Interviewer: The target is a CopY family transcriptional regulator from Planctomycetota: MARKKSSNAKGTLPPAELDVLACIWKQGPTTARQIRQMMLKYRPMAHGSVVTLLTRLEHKNYVTREKGPVGKAFIYKCKDKPEVVHKKLVKDMLTRVFNGNVNAMINTVRSAAR

The starting antibody Fv, numbered sequentially along each chain, is: VH: QVQLQQPGTDLVKPGASVKLSCKASGYTFTDYAMHWVKQRPGQGLEWIGNIDPDNGGTNQNEKFKNKATLTVDKSSSTAYMHLSSLTSEDSAVYYCAINNFIEHYWGQGTTLTVSS VL: DIVMTQSQKFMSTSVGDRVSVTCKASQNIGSWLAWYQQKPGQSPKALIYSATNRLSGVPDRFTGSGSGTDFTLTISDVQSEDLTEYFCEQLRYVPLTFGGGTKLEIK

Co-folded model of the target and the binder:
């Protein structure tokens, strides 16, 4: 019997997958083509590479896709509100990097933002 | 820039046929289905159908099944709508459009006048 | 066929006002709705997709709301260039169908 997920675990977000997901947070429901265009200035890649990243995000339950009755392209949207994923990412960093030290993390955020 | 270029006007006689064109540029022609829409003054917008430029497959409004035939020429990135057995009811502005739920680009329309 | 009803064909408003254009679908279309603006002699211009999402370049005074069968386009702080025609389109079921349109006029 495959090990059950212990919770709503969604897997980790490599930088490229996070960039793709952030495009959907900014735009709302969108296509792979639109995401590619949004990322062109900071992460240029082939259309097929964007589709691969979206497929991984779908498998990890970060996005869903659907197709309209007359459209050729899949439409991708976030499964959860951005705040849910933001909190998860912050909690992972707090635990793994800062050993639960909230003040150390806050100070680092302030320093990095300068 | 996505552009859909249509001739501005066409004047034809009743009983004739016409082939309206829509030349696409600024994107990969086969990435999007091409939609056609009819607009008569006072009667609003009517969706005629669409065509998948990859395989020529169509979805069509049953109302226009015997009136309109949709085709594409991949080599020129041009979509066509053939209208047959023209009557005054066919006088309208005809638009081609990309209309895929998220992305919306419209041609300027062709004004077709069917008159003796 | 899904009937899209815009119950008011004409609406009078003034520059600076807040106005709401409504659209009702004859059955549940979820969020598969777009709003268009059309000025005389021009092709339609999409404003809102997926019922609530502004397209790029659309001023933030345009807001879409609703889901299912009842949809609203709200224009806050109406400008003179907004005094034109608006219509909705459902994109969930073939044939795709449009509302009959609502013309905003100066009061």
């Amino acid at each position: 019997m495959a090990r059950k997920k212990s919770s709503n675990a969604k897997g980790t977000l490599p930088p490229a997958e996070l960039d793709v997901l952030a495009c959907i947070w900014k735009q709302g429901p969108t296509t792979a083509r639109q995401i590619r265009q949004m990322m062109l200035k900071y992460r240029p890649m082939a259309h097929g590479s964007v589709v691969t990243l979206l497929t991984r995000l779908e498998h990890k339950n970060y996005v869903t896709r659907e197709k309209g009755p007359v459209g050729k392209a899949f439409i991708y949207k976030c499964k959860d509100k951005p705040e849910v994923v933001h909190k998860k990412l912050v909690k992972d960093m707090l635990t793994r990097v800062f050993n639960g030290n909230v003040n150390a993390m806050i100070n680092t955020v302030r320093s990095a933002a300068r | 820039q996505v552009q859909l270029q249509q001739p501005g006007t066409d004047l034809v006689k009743p009983g004739a046929s016409v082939k309206l064109s829509c030349k696409a540029s600024g994107y990969t022609f086969t990435d999007y289905a091409m939609h056609w829409v009819k607009q008569r003054p006072g009667q609003g917008l009517e969706w005629i159908g669409n065509i998948d430029p990859d395989n020529g497959g169509t979805n069509q409004n049953e109302k226009f099944k015997n009136k309109a035939t949709l085709t594409v020429d991949k080599s020129s990135s041009t979509a066509y709508m053939h209208l047959s057995s023209l009557t005054s009811e066919d006088s309208a502005v005809y638009y081609c459009a990309i209309n895929n739920f998220i992305e919306h680009y419209w041609g300027q329309g062709t004004t077709l006048t069917v008159s003796s | 066929d899904i009937v899209m009803t815009q119950s008011q064909k004409f609406m009078s408003t003034s520059v600076g006002d807040r106005v709401s254009v409504t659209c009702k679908a004859s059955q549940n279309i979820g969020s598969w709705l777009a709003w268009y603006q059309q000025k005389p002699g021009q092709s339609p211009k999409a404003l809102i997709y997926s019922a609530t999402n502004r397209l790029s370049g659309v001023p933030d005074r345009f807001t879409g709301s609703g889901s299912g069968t009842d949809f609203t386009l709200t224009i806050s702080d109406v400008q003179s260039e907004d005094l034109t025609e608006y219509f909705c389109e459902q994109l969930r079921y073939v044939p795709l169908t449009f509302g009959g349109g609502t013309k905003l006029e100066i009061k």

Designer: The structures are computed, so every effect on binding is a prediction, not a measurement.

Interviewer: What does the heavy-chain mutation H:E103Y do?

Designer: H:Glu103, in CDR-H3, only grazes target Thr31, Arg33 and Gln34. Predicted affinity is essentially unchanged, so the starting design remains the running best. The tyrosine finds no lasting contact, while H:Asp31 gains a salt bridge to target Arg33. In this pose, there seems little to lose by replacing the glutamate.

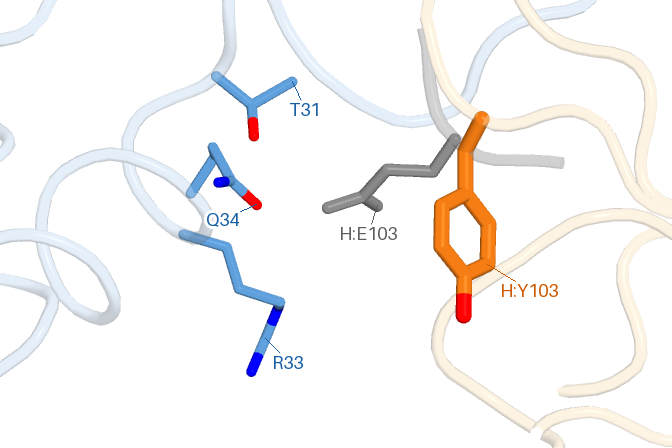
H:E103Y near target Thr31, Arg33 and Gln34, with the old side chain gray, the new one orange and target residues blue. The close-ups each come from a single predicted structure, whose polar contacts are dashed; only those that persist from model to model count as bonds in the text.

Interviewer: How about H:N50F, in CDR-H2?

Designer: H:Asn50 hydrogen-bonds to the backbone of target Val70. The variant comes out behind in the prediction, with no reliable pose. Phenylalanine cannot make that bond, which may explain the loss.

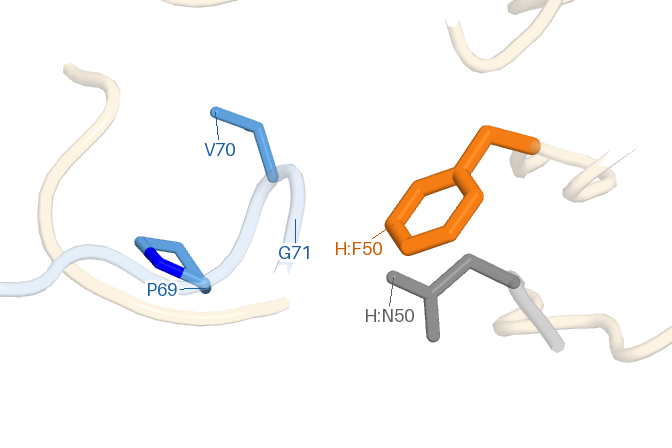
H:N50F beside target Pro69, Val70 and Gly71.

Interviewer: And L:R92F, on the light chain?

Designer: L:Arg92, in CDR-L3, just brushes target Pro69. The mutation is predicted to impair binding severely. The complex has no dependable arrangement, and so faint an original contact does not explain why.

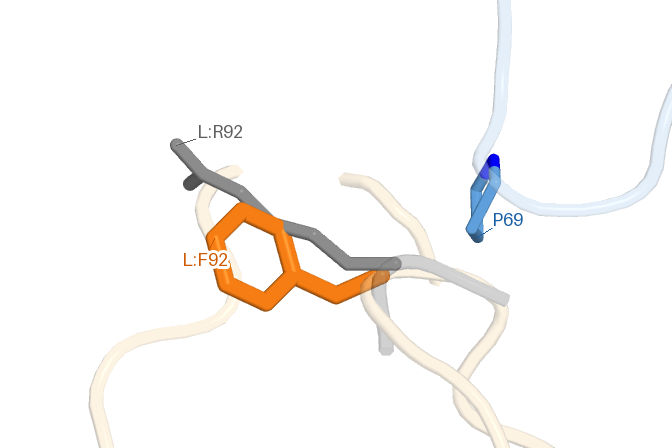
L:R92F near target Pro69, with the variant laid onto the earlier pose.

Interviewer: What about L:R92Y, at that same light contact with target Pro69?

Designer: It is also a large predicted loss, with an uncertain pose. Both aromatic replacements fare poorly, so arginine's charge or flexibility may matter, although the contacts do not show how.

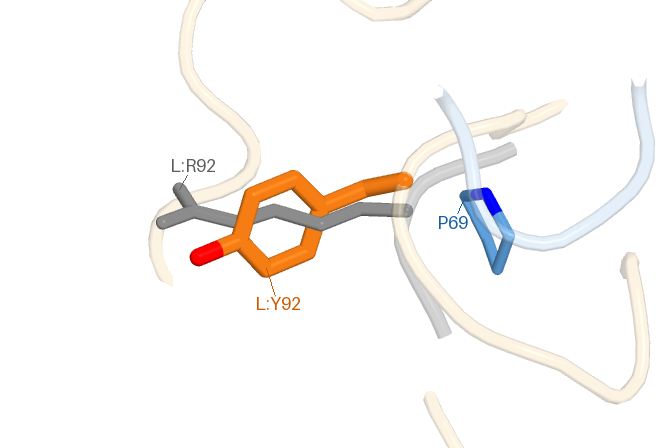
L:R92Y near target Pro69.

Interviewer: What happens with H:Y27E?

Designer: H:Tyr27, in CDR-H1, has only a glancing contact with target Arg33. Predicted affinity increases, and this becomes the running best. The glutamate has no persistent partner, so contacts do not explain the gain. A negative charge might suit a surface bearing target Arg33 and Arg36.

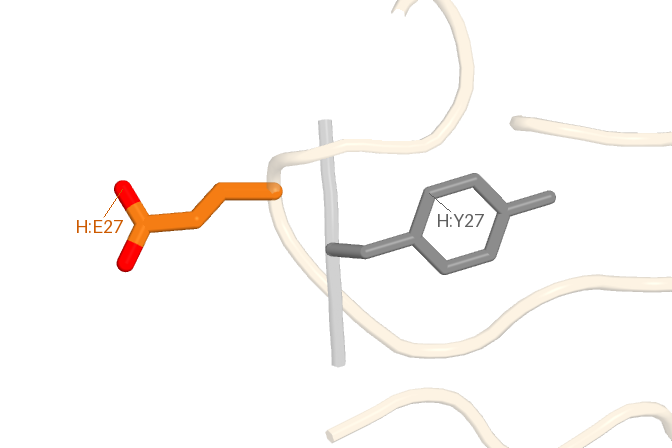
H:Y27E, with the old binder laid onto the new pose and no target residue close enough to draw.

Interviewer: With that carried forward, what does H:I102Y do?

Designer: H:Ile102, in CDR-H3, now rests against target Gln27 and Gln34. The variant is expected to be a weaker binder. Tyrosine keeps both contacts and adds a hydrogen bond to target Gln34, but L:Val94 loses its contact with target Pro69. The larger ring may disturb the fit elsewhere.

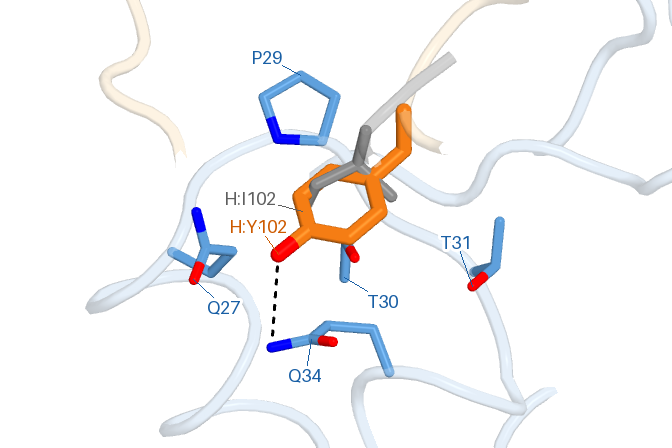
H:I102Y among target Gln27, Pro29, Thr30, Thr31 and Gln34.

Interviewer: And H:N59E?

Designer: H:Asn59, in CDR-H2, lies against target Val70. This one is predicted to impair binding. Glutamate merely skims target Pro69, H:Asn50 loses its backbone bond to target Val70, and packing on target Lys67 and Lys72 is lost too. A charge probably sits poorly beside this nonpolar part of the loop.

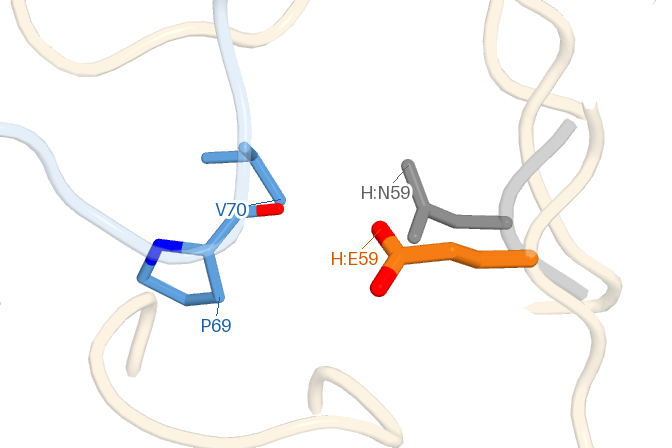
H:N59E beside target Pro69 and Val70.

Interviewer: How does H:N100Y fare?

Designer: H:Asn100, in CDR-H3, makes no consistent contact with the target. The variant comes out ahead in the prediction and becomes the running best. Tyrosine hydrogen-bonds to the backbone of target Gly68 and Ala73, and packs against both, plus Val70, Gly71 and Ile75. Glycines leave backbone accessible, which likely suits a flat ring with a hydroxyl.

The pose also shifts. H:Glu27 gains a salt bridge to target Arg36, H:Tyr32 meets target Ala73, and H:Glu103 bonds to target Thr31. Meanwhile, H:His35 and H:Trp47 release target Val70, and H:Ala33 leaves target Lys72.

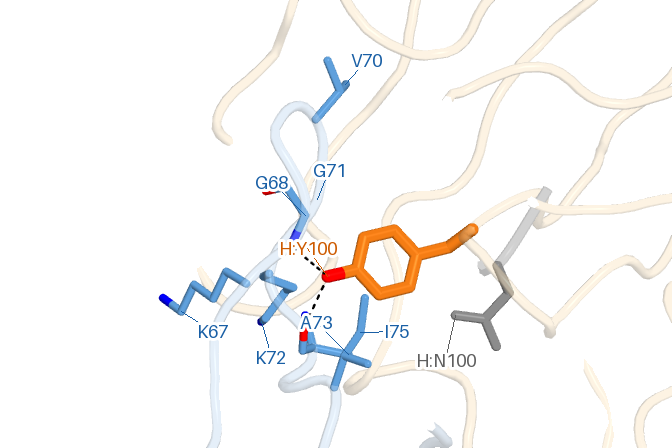
H:N100Y with target Lys67, Gly68, Val70, Gly71, Lys72, Ala73 and Ile75.

Interviewer: On that background, what about H:E103T?

Designer: H:Glu103 now hydrogen-bonds to target Thr31 and packs against Arg33, forming a salt bridge with it. Predicted affinity decreases sharply. Threonine holds no stable contact, and the pose moves, costing H:Tyr100 its bond to target Gly68. The glutamate was replaceable when barely engaged, but its reach and charge appear important in this pose.

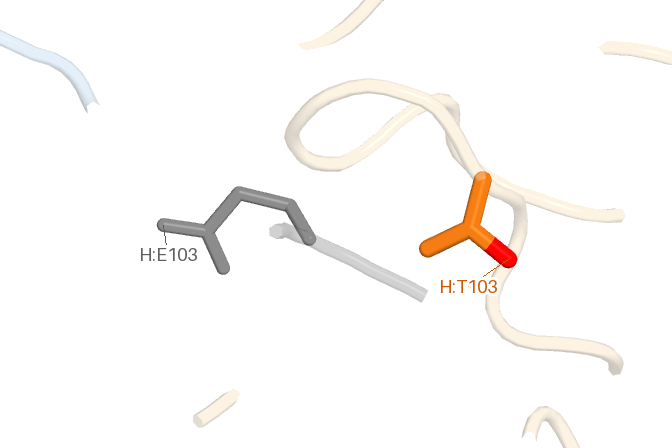
H:E103T, with the old binder laid onto the new pose and no target residue close enough to draw.

Interviewer: What does H:Y100L do?

Designer: It replaces the tyrosine that spans the target's Gly68 to Ala73 loop and reaches Ile75. The variant falls far behind in the prediction. Leucine, like the original asparagine, makes no lasting contact. The pose shifts, and H:Glu27 loses target Arg36. Hydrophobicity alone seems insufficient without tyrosine's reach and hydrogen bonding.

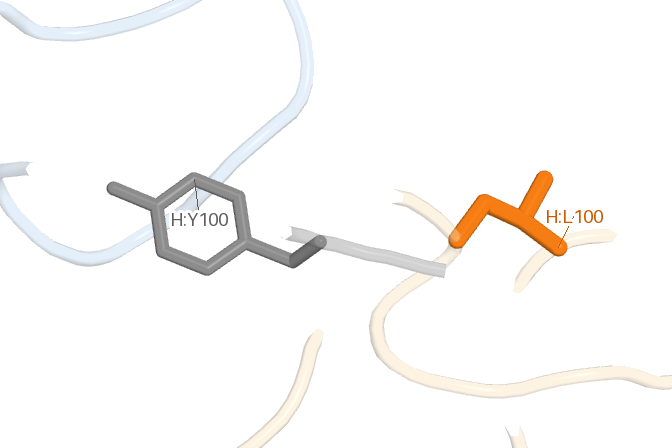
H:Y100L, with the old binder laid onto the new pose and no target residue close enough to draw.

Interviewer: And H:Y105D?

Designer: H:Tyr105, in CDR-H3, hydrogen-bonds to target Arg33. The result is a large predicted loss. Aspartate does form a salt bridge with that arginine, but the pose changes, separating H:Tyr100 from target Gly68 and H:Glu27 from target Arg36. The shorter side chain may reach its partner only at the expense of better contacts.

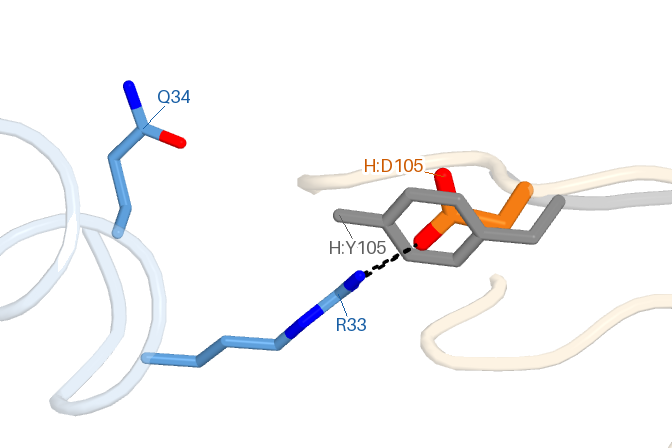
H:Y105D near target Arg33 and Gln34.

Interviewer: What happens with H:D52N?

Designer: H:Asp52, in CDR-H2, packs against target Lys72 and forms a salt bridge with it. This variant is expected to be a much weaker binder. Asparagine keeps the packing but loses the bridge, and the H:Glu27 bridge to target Arg36 goes too. Since the side chains are similar in size, charge is the likely difference.

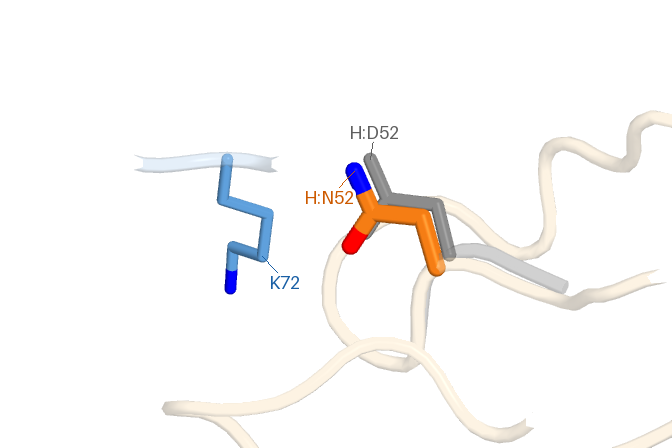
H:D52N near target Lys72, with the old binder laid onto the new pose.

Interviewer: How about H:I102S?

Designer: H:Ile102 still nestles against target Gln27 and Gln34. Predicted affinity decreases steeply, and no trustworthy pose emerges. Serine is probably too small to supply that packing. Together with the tyrosine trial, this suggests a preference for a medium-sized nonpolar side chain.

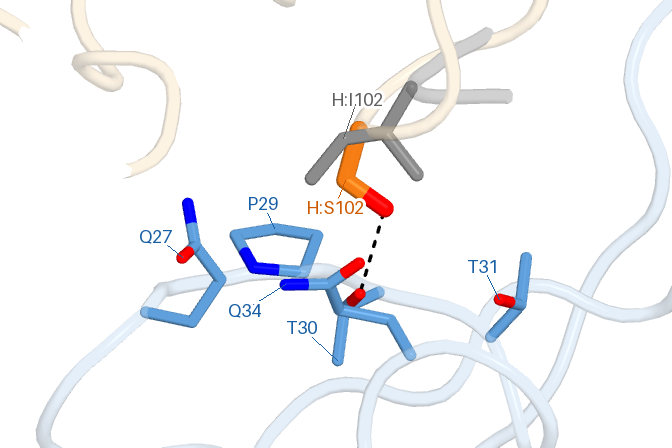
H:I102S among target Gln27, Pro29, Thr30, Thr31 and Gln34.

Interviewer: And L:Y93S?

Designer: L:Tyr93, in CDR-L3, only just reaches target Val70. The mutation is predicted to improve binding, giving a new running best. Serine's contact is similarly faint, so the contacts leave the gain unexplained. Removing a little-used ring may help the loop settle.

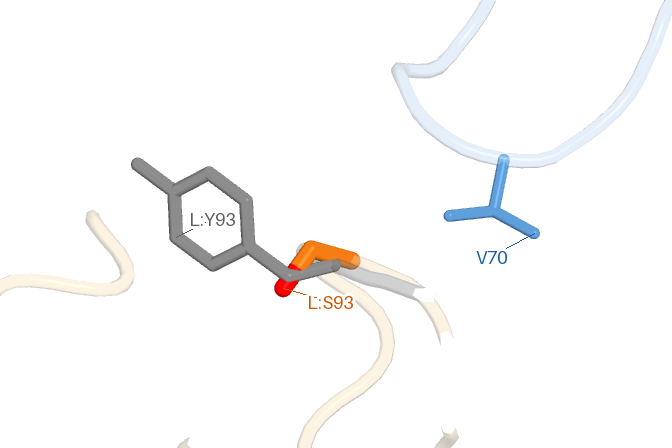
L:Y93S near target Val70.

Interviewer: From there, what does H:Y32R do?

Designer: H:Tyr32, in CDR-H1, leans on target Ala73. The variant comes out far behind in the prediction. The new arginine lies against target Arg33, bringing positive charges together. H:Glu103 loses its packing there and its bond to target Thr31, while H:Glu27 loses target Arg36. Repulsion probably disrupts this network.

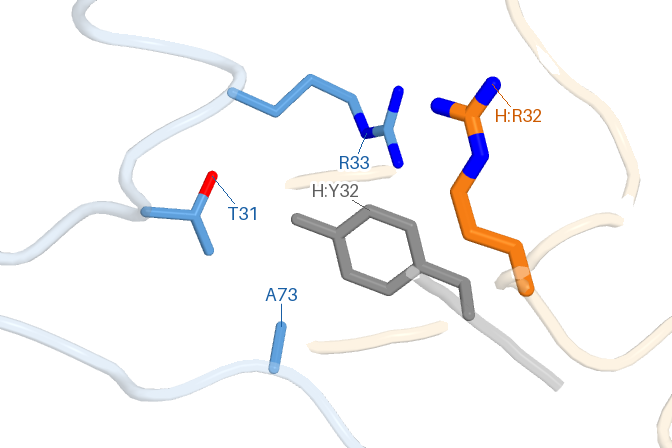
H:Y32R with target Thr31, Arg33 and Ala73.

Interviewer: Which design is best overall?

Designer: The one combining H:Y27E/H:N100Y/L:Y93S. It has a confidently modelled interface and is expected to be a much stronger binder than the starting design. Its sequence is: VH: QVQLQQPGTDLVKPGASVKLSCKASGETFTDYAMHWVKQRPGQGLEWIGNIDPDNGGTNQNEKFKNKATLTVDKSSSTAYMHLSSLTSEDSAVYYCAINYFIEHYWGQGTTLTVSS VL: DIVMTQSQKFMSTSVGDRVSVTCKASQNIGSWLAWYQQKPGQSPKALIYSATNRLSGVPDRFTGSGSGTDFTLTISDVQSEDLTEYFCEQLRSVPLTFGGGTKLEIK

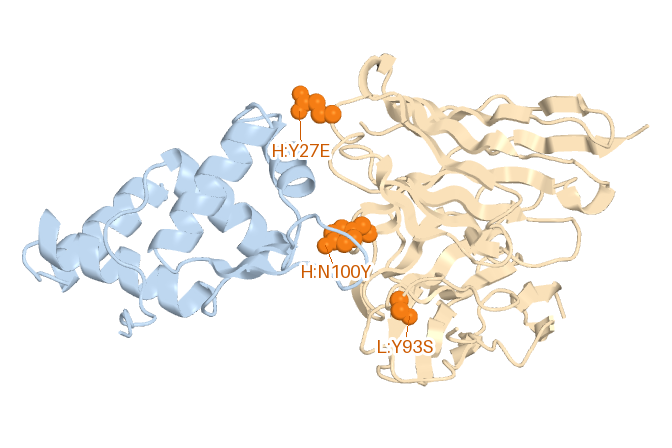
The final complex, with the target pale blue, the binder pale orange and side chains that differ from the start as orange spheres.

Interviewer: What does this target want from a binder?

Designer: The predictions favor tyrosine at H:100, bonding to the backbone of target Gly68 and Ala73. They favor acids facing the basic residues: H:Asp52 at target Lys72, joined by H:Asp54, then H:Glu103 at target Arg33 and H:Glu27 at target Arg36. H:Tyr105 adds a hydrogen bond to target Arg33.

Nonpolar packing completes the modelled interface, with H:Ile102 against target Gln27 and Gln34, H:Phe101 and L:Trp32 on target Ile75, and L:Val94 and L:Leu96 on target Val70. The predictions also favor keeping H:Tyr32 and L:Arg92, with a small serine at L:93.

They disfavor positive charge beside target Arg33, aromatic rings at L:92, and either tyrosine or serine at H:102. In the earlier pose, phenylalanine at H:50 and glutamate at H:59 also fare poorly. As H:Y105D and H:I102Y suggest, a new salt bridge or hydrogen bond is favored only if the surrounding fit survives.